User: What is the target, and where does this 68-residue minibinder sit on it?

Target: MTELSFSQNHITTLSLPFLCLEIFAEERIPVPQVNELSLLLSKAWPFFLQVAEQHRIYDNLTLDLKDKVLEVELTWTNNATMQTLNEQYRQKEGPTDVLTFTLLAEALDPALWVSLPVLQLGSIFISLEYAQNAVQATPELSLNDYLLERFIHGMLHLLGMHHDTMEKFEKVVAIQNEVRILTTP

Starting binder: MIELINLGGKRSVPVSIIIQFLLRRLKYMPYMSPENKEKFKKFIEALKNGASDEELIKLIKEIIRVED

The predicted pose of the binder on its target:
């Protein structure tokens, strides 16, 4: 087999309503664990659609989901990878639990891009290691709830929702909590 | 994927990740304004010419957004 110069392996693709989610993981993460997380995300997605519509999230991109497939890449990774990405592209020290990568709005002509039937929104990287450490330090947190909230957080960024004010930050948190509670009551 | 080696030699992990991200999005060039097509073309040319990681990162930052 070829040298895995890419430490991130494609594990599965989830075909969900309006979403094609390509799931990658760094090679040391057990595939059964990735499959369990994939089931969790599949369960959460209909609730995300409901909550996102209630909060008019698609208006951020002037997006109508009818006849569309959103394409998103999700990579489960480690702190070392997150640290290098965080330091190199955000000039912040240390790892973080989630990072999103998108094309700048100015890079695409929005009128032409949103007319496409498949919209590749971007990539989400989540550190399983960071989440595991955070949960171990806080007994009230479950790992699945933490990781679900980070996935929702990343999706909100990809859908054009940011948190550059306290009001926007509180909205992001509210949406994350609503979806989590519906998914894992 | 494995074509990274074919496009400019060894790259650091954070640069190689974003190169792959951008290469998968070449199909969107027809949907870019002329100015933004030029930014993307400059990135591709720099990559082919073996530009340093530092130079590539500067070009990458003009076309991607990174958030936590």
């Amino acid at each position: 087999m070829t040298e895995l110069s890419f430490s991130q392996n494609h594990i599965t693709t989830l075909s969900l309503p309006f979403l094609c989610l390509e799931i990658f993981a760094e090679e040391r993460i057990p595939v059964p664990q990735v499959n369990e997380l994939s089931l969790l995300l599949s369960k959460a997605w209909p609730f995300f659609l409901q909550v996102a519509e209630q909060h008019r999230i698609y208006d951020n991109l002037t997006l109508d989901l009818k006849d569309k497939v959103l394409e998103v890449e999700l990579t489960w990774t480690n702190n070392a990878t997150m640290q290098t990405l965080n330091e190199q592209y955000r000039q912040k020290e240390g790892p973080t639990d989630v990072l999103t990568f998108t094309l700048l709005a100015e890079a695409l002509d929005p009128a032409l891009w949103v007319s496409l039937p498949v919209l590749q929104l971007g990539s989400i990287f989540i550190s399983l290691e960071y989440a595991q450490n955070a949960v171990q330090a806080t007994p009230e947190l479950s790992l699945n709830d933490y990781l679900l909230e980070r996935f929702i957080h990343g999706m909100l960024h990809l859908l054009g929702m940011h948190h550059d004010t306290m009001e926007k930050f509180e909205k992001v948190v509210a949406i994350q909590n609503e979806v989590r509670i519906l998914t894992t009551p | 994927m494995i074509e990274l080696i074919n496009l400019g030699g060894k790259r650091s992990v954070p640069v190689s990740i974003i190169i792959q991200f951008l290469l998968r999005r070449l199909k969107y060039m027809p949907y870019m304004s002329p100015e933004n097509k030029e930014k993307f073309k400059k990135f591709i040319e720099a990559l082919k010419n073996g530009a340093s990681d530092e130079e590539l990162i500067k070009l990458i930052k003009e076309i991607i957004r990174v958030e936590d």

Advisor: The target is YbeY, an rRNA maturation RNase from Vampirovibrio. The site spans a sheet bearing Glu73, Phe101 and Phe125 and a nearby helix bearing Leu85 and Tyr89. The binder lays its second helix across this surface and pairs its tail with a target strand. All structures and outcomes here are computed, with nothing measured in a lab.

User: What happens with binder Ile19 to Met and Asn36 to Met?

Advisor: Ile19, in the second helix, has no steady target contact, while Asn36, in the third, rests against target Ala107. Predicted binding is stronger, so this candidate becomes the parent sequence, the base for further substitutions. Met19 still has no steady partner and Met36 only grazes target Leu104, so their contacts do not explain the gain.

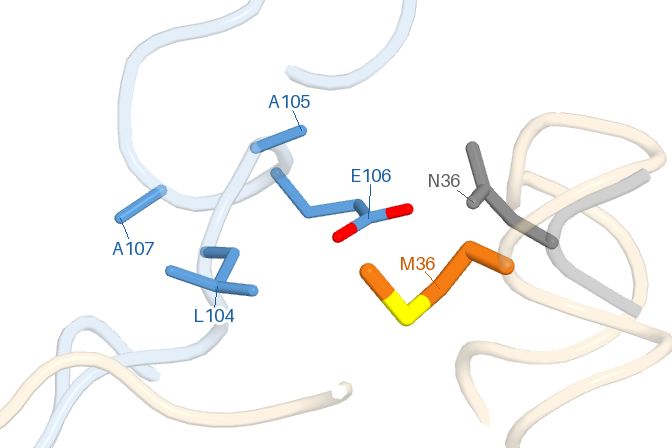
Binder Asn36 to Met near target Leu104 and Ala107, with the old side chain gray, the new one orange and target residues blue. Here and below, any dashes link polar atoms that lie close in one sampled model; the text follows the consensus of the predictions, so the two can differ.

User: What about Arg25 to Glu with Lys61 to Ile?

Advisor: Arg25, in the second helix, forms a salt bridge with target Glu73. Lys61, in the fourth, touches target Tyr89 and hydrogen-bonds to the Gln88 backbone. The pair is expected to reduce affinity, and the parent sequence stays. Both polar links disappear, and Glu25 may be repelled by target Glu73, though neither substitution is isolated.

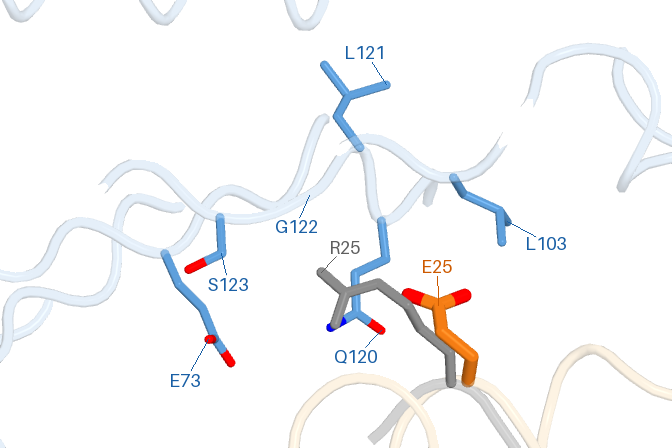
Binder Arg25 to Glu near target Glu73, Leu103 and Gln120.

User: And Ile63 to Phe with Glu67 to Phe?

Advisor: Ile63, ending the fourth helix, shares a backbone hydrogen bond with target Leu104. Glu67, in the tail strand, pairs likewise with target Thr100, touches His157 and hydrogen-bonds to His162. The candidate is predicted to be tolerated, without a gain, and is not kept. Both backbone bonds survive and Phe67 lies against the same histidines, suggesting that the pairing matters more than these side chains.

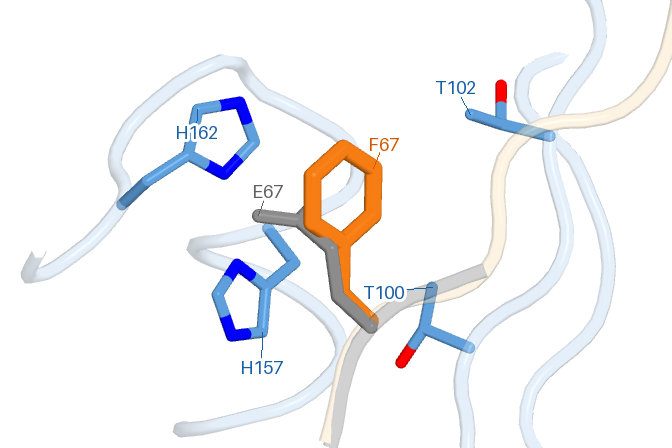
Binder Glu67 to Phe near target Thr100, His157 and His162.

User: How do Ile64 to Ala and Glu67 to Ala fare?

Advisor: Ile64 begins the strand against target Phe101, and Glu67 lies by the target histidines. Predicted binding is weaker, so the parent sequence stands. Ala67 still pairs with target Thr100, but the alanines lose the Phe101 and histidine contacts. Reduced packing is a plausible cause, though neither position can be singled out.

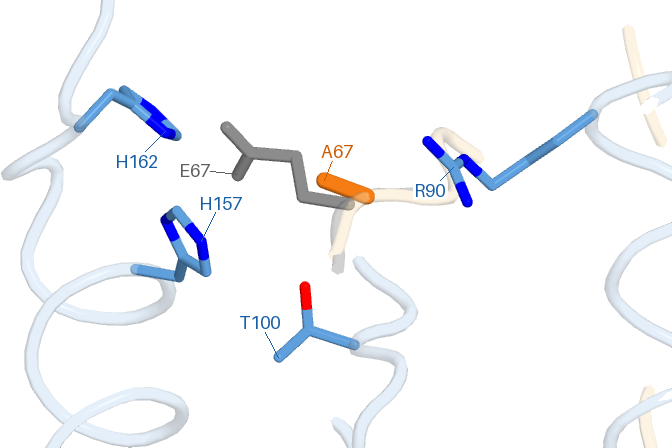
Binder Glu67 to Ala near target Thr100, His157 and His162.

User: What does Glu67 to Thr do alone?

Advisor: This replaces the side chain touching target His157 and His162. Expected affinity is about the same, and the substitution is not kept. Thr67 gives up the histidines but retains the backbone pairing and adds a hydrogen bond to target Thr100, which may compensate.

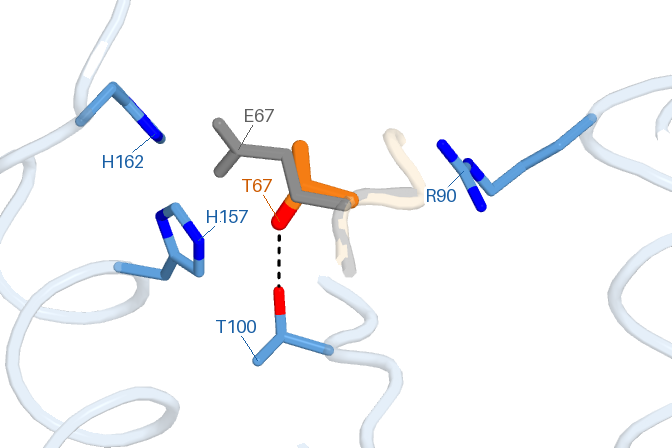
Binder Glu67 to Thr near target Thr100, His157 and His162.

User: And Phe21 to Ala?

Advisor: Phe21 reaches from the second helix onto target Phe101, Thr102, Gly122 and Ser123. The substitution is predicted to be damaging and is dropped. Ala21 only brushes target Glu73 and Ser123, probably leaving a gap where the ring covers the sheet.

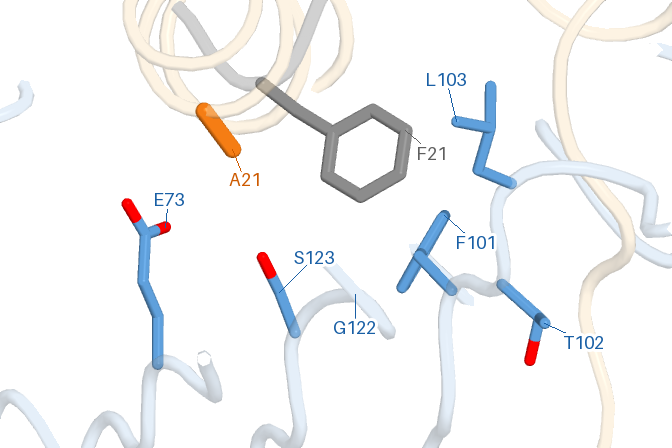
Binder Phe21 to Ala near target Phe101, Thr102, Gly122 and Ser123.

User: What about Asp68 to Asn?

Advisor: Asp68, the binder's last residue, forms a salt bridge with target Arg90, while its backbone bonds to His153, His157 and His163. The change is expected to enhance affinity and joins the parent sequence. Asn68 hydrogen-bonds to target Arg90 and Thr96 and keeps the His157 bond. A neutral amide, able to both donate and accept hydrogen bonds, may suit this spot better.

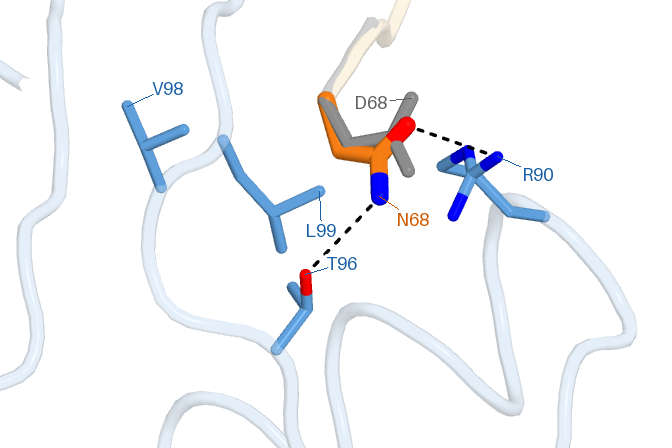
Binder Asp68 to Asn near target Arg90 and Thr96.

User: How about Ile17 to Ser with Glu67 to Phe?

Advisor: Ile17, in the second helix, nestles against target Phe6, Leu85 and Phe125, while Glu67 meets His157 and His162. Predicted binding is far weaker, so neither is kept. Ser17 scarcely reaches the hydrophobic patch, whereas Phe67 still touches both histidines. Since an earlier candidate tolerates Phe67, the serine is the likelier cause.

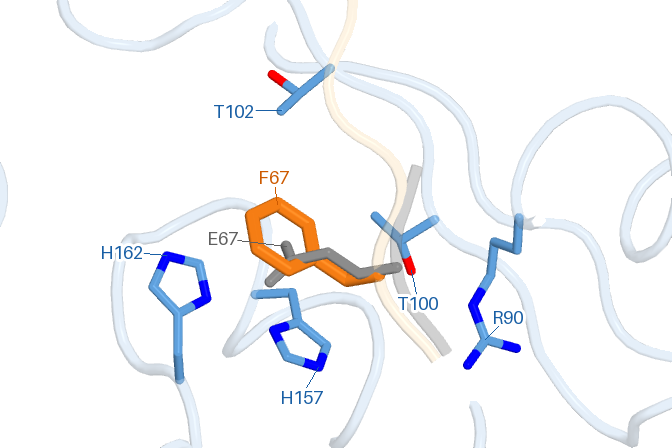
Binder Glu67 to Phe near target Arg90, Thr100, His157 and His162.

User: What comes of Gln20 to Arg, Ser33 to Ile and Ile57 to Val?

Advisor: Gln20, in the second helix, touches target Leu4. Ser33, in a loop, bonds to the target backbone at Glu106 and Ala107, and Ile57, in the fourth helix, leans on target Gln88 and Tyr89. Together the substitutions are expected to hurt, and the parent sequence stays. Arg20 gains hydrogen bonds to target Gln8 and Thr75, but Ile33 loses target Glu106 and Val57 loses target Gln88. Those losses may outweigh the gains.

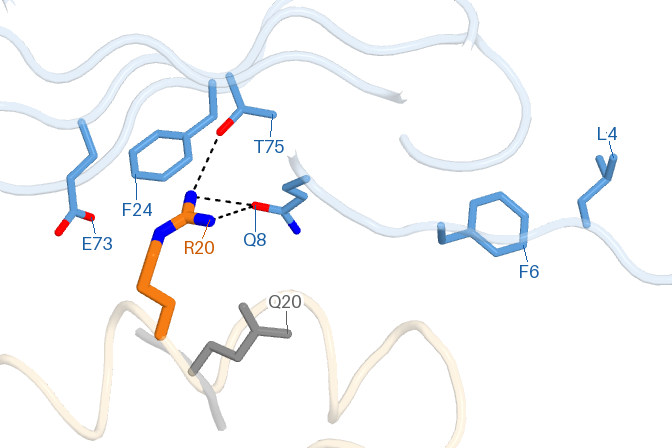
Binder Gln20 to Arg near target Leu4, Gln8, Phe24 and Thr75.

User: And Asn6 to Val with Arg24 to His?

Advisor: Asn6, in the first helix, grazes the target's N-terminus, and Arg24, in the second, forms a salt bridge with target Glu73. This candidate is expected to reduce affinity and is set aside. Val6 has no steady contact, and the shorter, mostly neutral His24 hardly reaches target Glu73, making the lost bridge the likelier explanation.

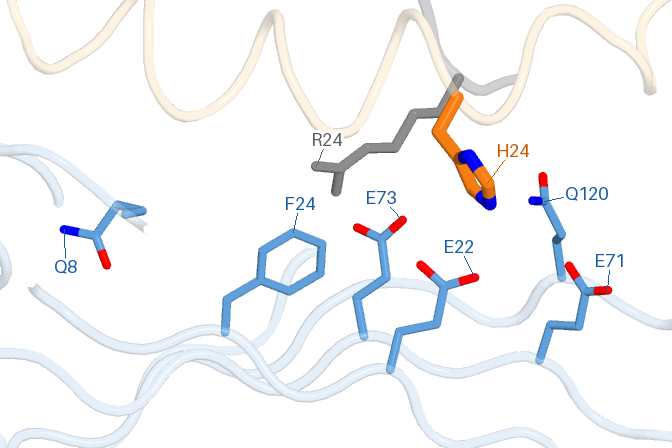
Binder Arg24 to His near target Glu22, Glu71 and Glu73.

User: What does Ile18 to Val do?

Advisor: Ile18, in the second helix, sits against target Tyr89 and Phe101. Predicted binding is essentially unchanged, so isoleucine stays. Val18 reaches both rings, which suggests that the extra carbon is dispensable.

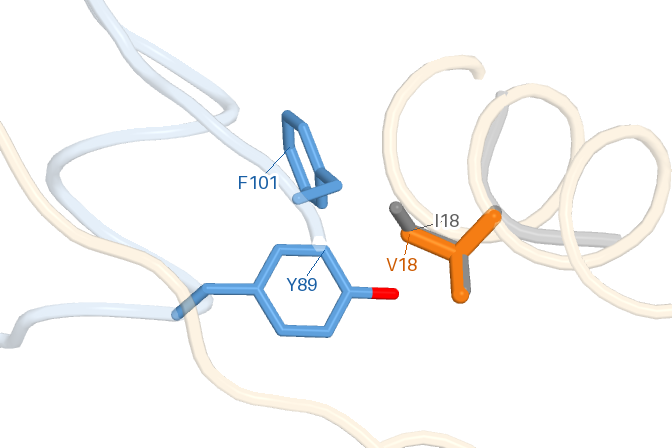
Binder Ile18 to Val near target Tyr89 and Phe101.

User: What about Val13 to Pro, Ser33 to Thr and Glu67 to Asp?

Advisor: Val13, early in the second helix, contacts target Ser5, Phe6 and Thr84. Ser33 bonds to target Glu106 and Ala107, and Glu67 meets target Thr100, His157 and His162. The combination is predicted to be advantageous and becomes the parent sequence. Pro13 rests on target Phe6, Thr33 shifts to target Leu112, and Asp67 retains target Thr100 and His157. Proline may steady the start of the helix, but the credit cannot be divided.

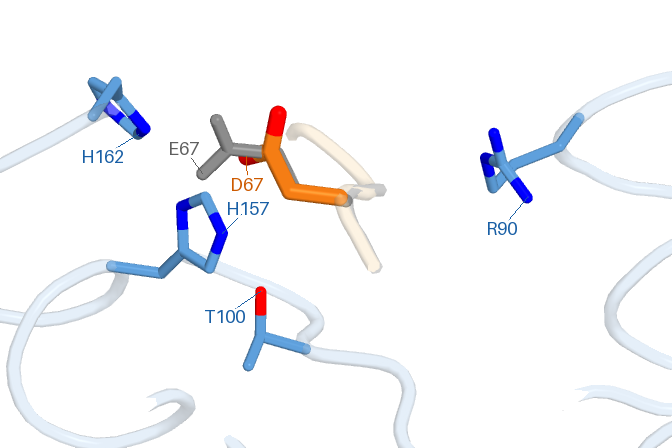
Binder Glu67 to Asp near target Thr100, His157 and His162.

User: How do Ile17 to Tyr and Ile57 to Val fare?

Advisor: Ile17 now sits against target Leu85 and Phe125, and Ile57 against target Gln88. The pair is predicted to be severely damaging and is dropped. Tyr17 leaves target Leu85 and hydrogen-bonds to Ser7 and Glu26, while Val57 touches target Tyr89. Binder Pro14 and Ile18 also lose contacts with the target helix, so the bulky ring may be displacing its neighbours.

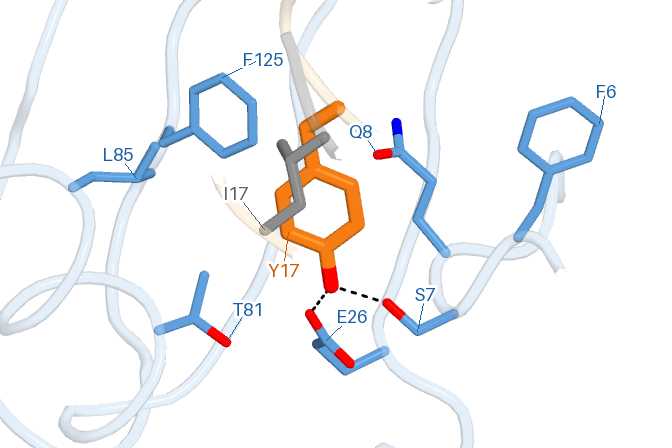
Binder Ile17 to Tyr near target Ser7, Glu26, Leu85 and Phe125.

User: And Ile17 to Ser alone?

Advisor: This isolates the side chain touching target Leu85 and Phe125. Predicted binding is much weaker, and the parent sequence stands. Ser17 hydrogen-bonds to target Gln8 but loses both hydrophobic contacts, apparently a poor trade.

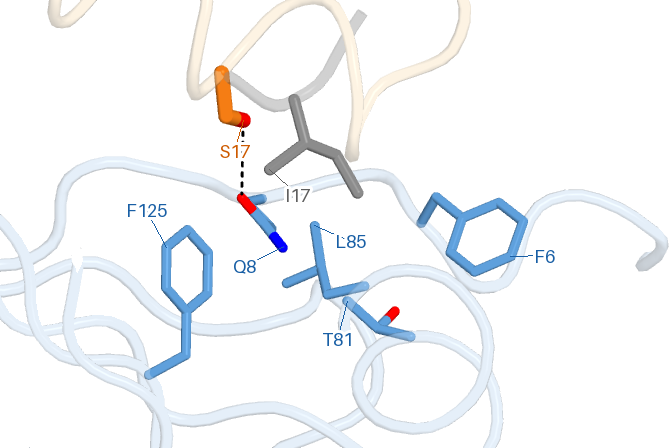
Binder Ile17 to Ser near target Gln8, Leu85 and Phe125.

User: What happens with Lys27 to Pro, Tyr28 to Gln and Met32 to Phe?

Advisor: In this binder loop, Lys27 forms a salt bridge with target Glu22, Tyr28 covers target Glu71, Val118 and Gln120, and Met32 brushes that same Gln120. The set is expected to hurt greatly and is not kept. Pro27 has no steady contact, Gln28 bonds to target Gln120, and Phe32 finds target Leu103 and Leu108. Lost charge pairing, lost aromatic packing or a loop reshaped by proline could each contribute.

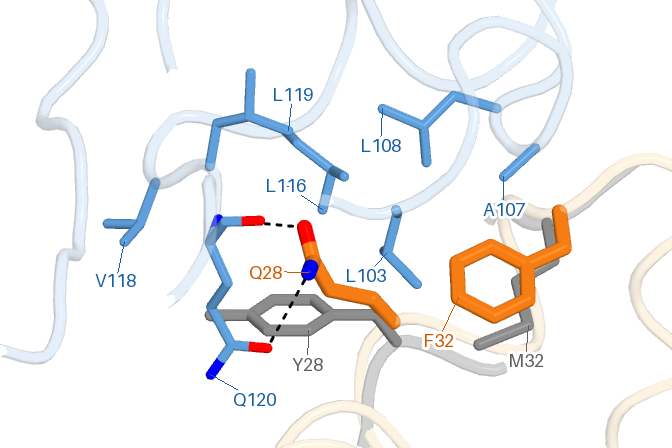
Binder Tyr28 to Gln and Met32 to Phe near target Leu103, Leu108 and Gln120, with the old binder laid onto the new pose.

User: Which design comes out best, and what does this target want?

Advisor: The best predicted design is: MIELINLGGKRSPPVSIIMQFLLRRLKYMPYMTPEMKEKFKKFIEALKNGASDEELIKLIKEIIRVDN

It carries Val13 to Pro, Ile19 to Met, Ser33 to Thr, Asn36 to Met, Glu67 to Asp and Asp68 to Asn. Its predicted binding is far stronger than the starting binder's, with a confidently modelled interface.

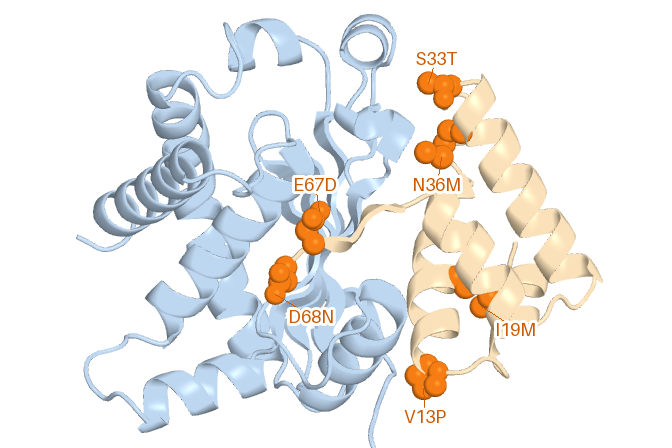
The whole final complex, with the target pale blue, the binder pale orange and side chains that differ from the start as orange spheres.

The predictions favor a hydrophobic face on the binder's second helix: isoleucine at 17 against target Leu85 and Phe125, isoleucine or valine at 18, and a large ring at 21. They also appear to favor positive charges at binder positions 24, 25 and 27, facing target Glu22, Glu71 and Glu73, with tyrosine at binder position 28, although that evidence comes from combined substitutions.

In the tail, they favor a strand paired with target Thr100 and Thr102, probably a sizeable hydrophobic residue at binder position 64, and asparagine over aspartate at 68, while 67 accepts varied side chains. They argue against serine and probably tyrosine at 17, shrinking 21 to alanine, removing those positive charges, and trading hydrophobic packing for new hydrogen bonds.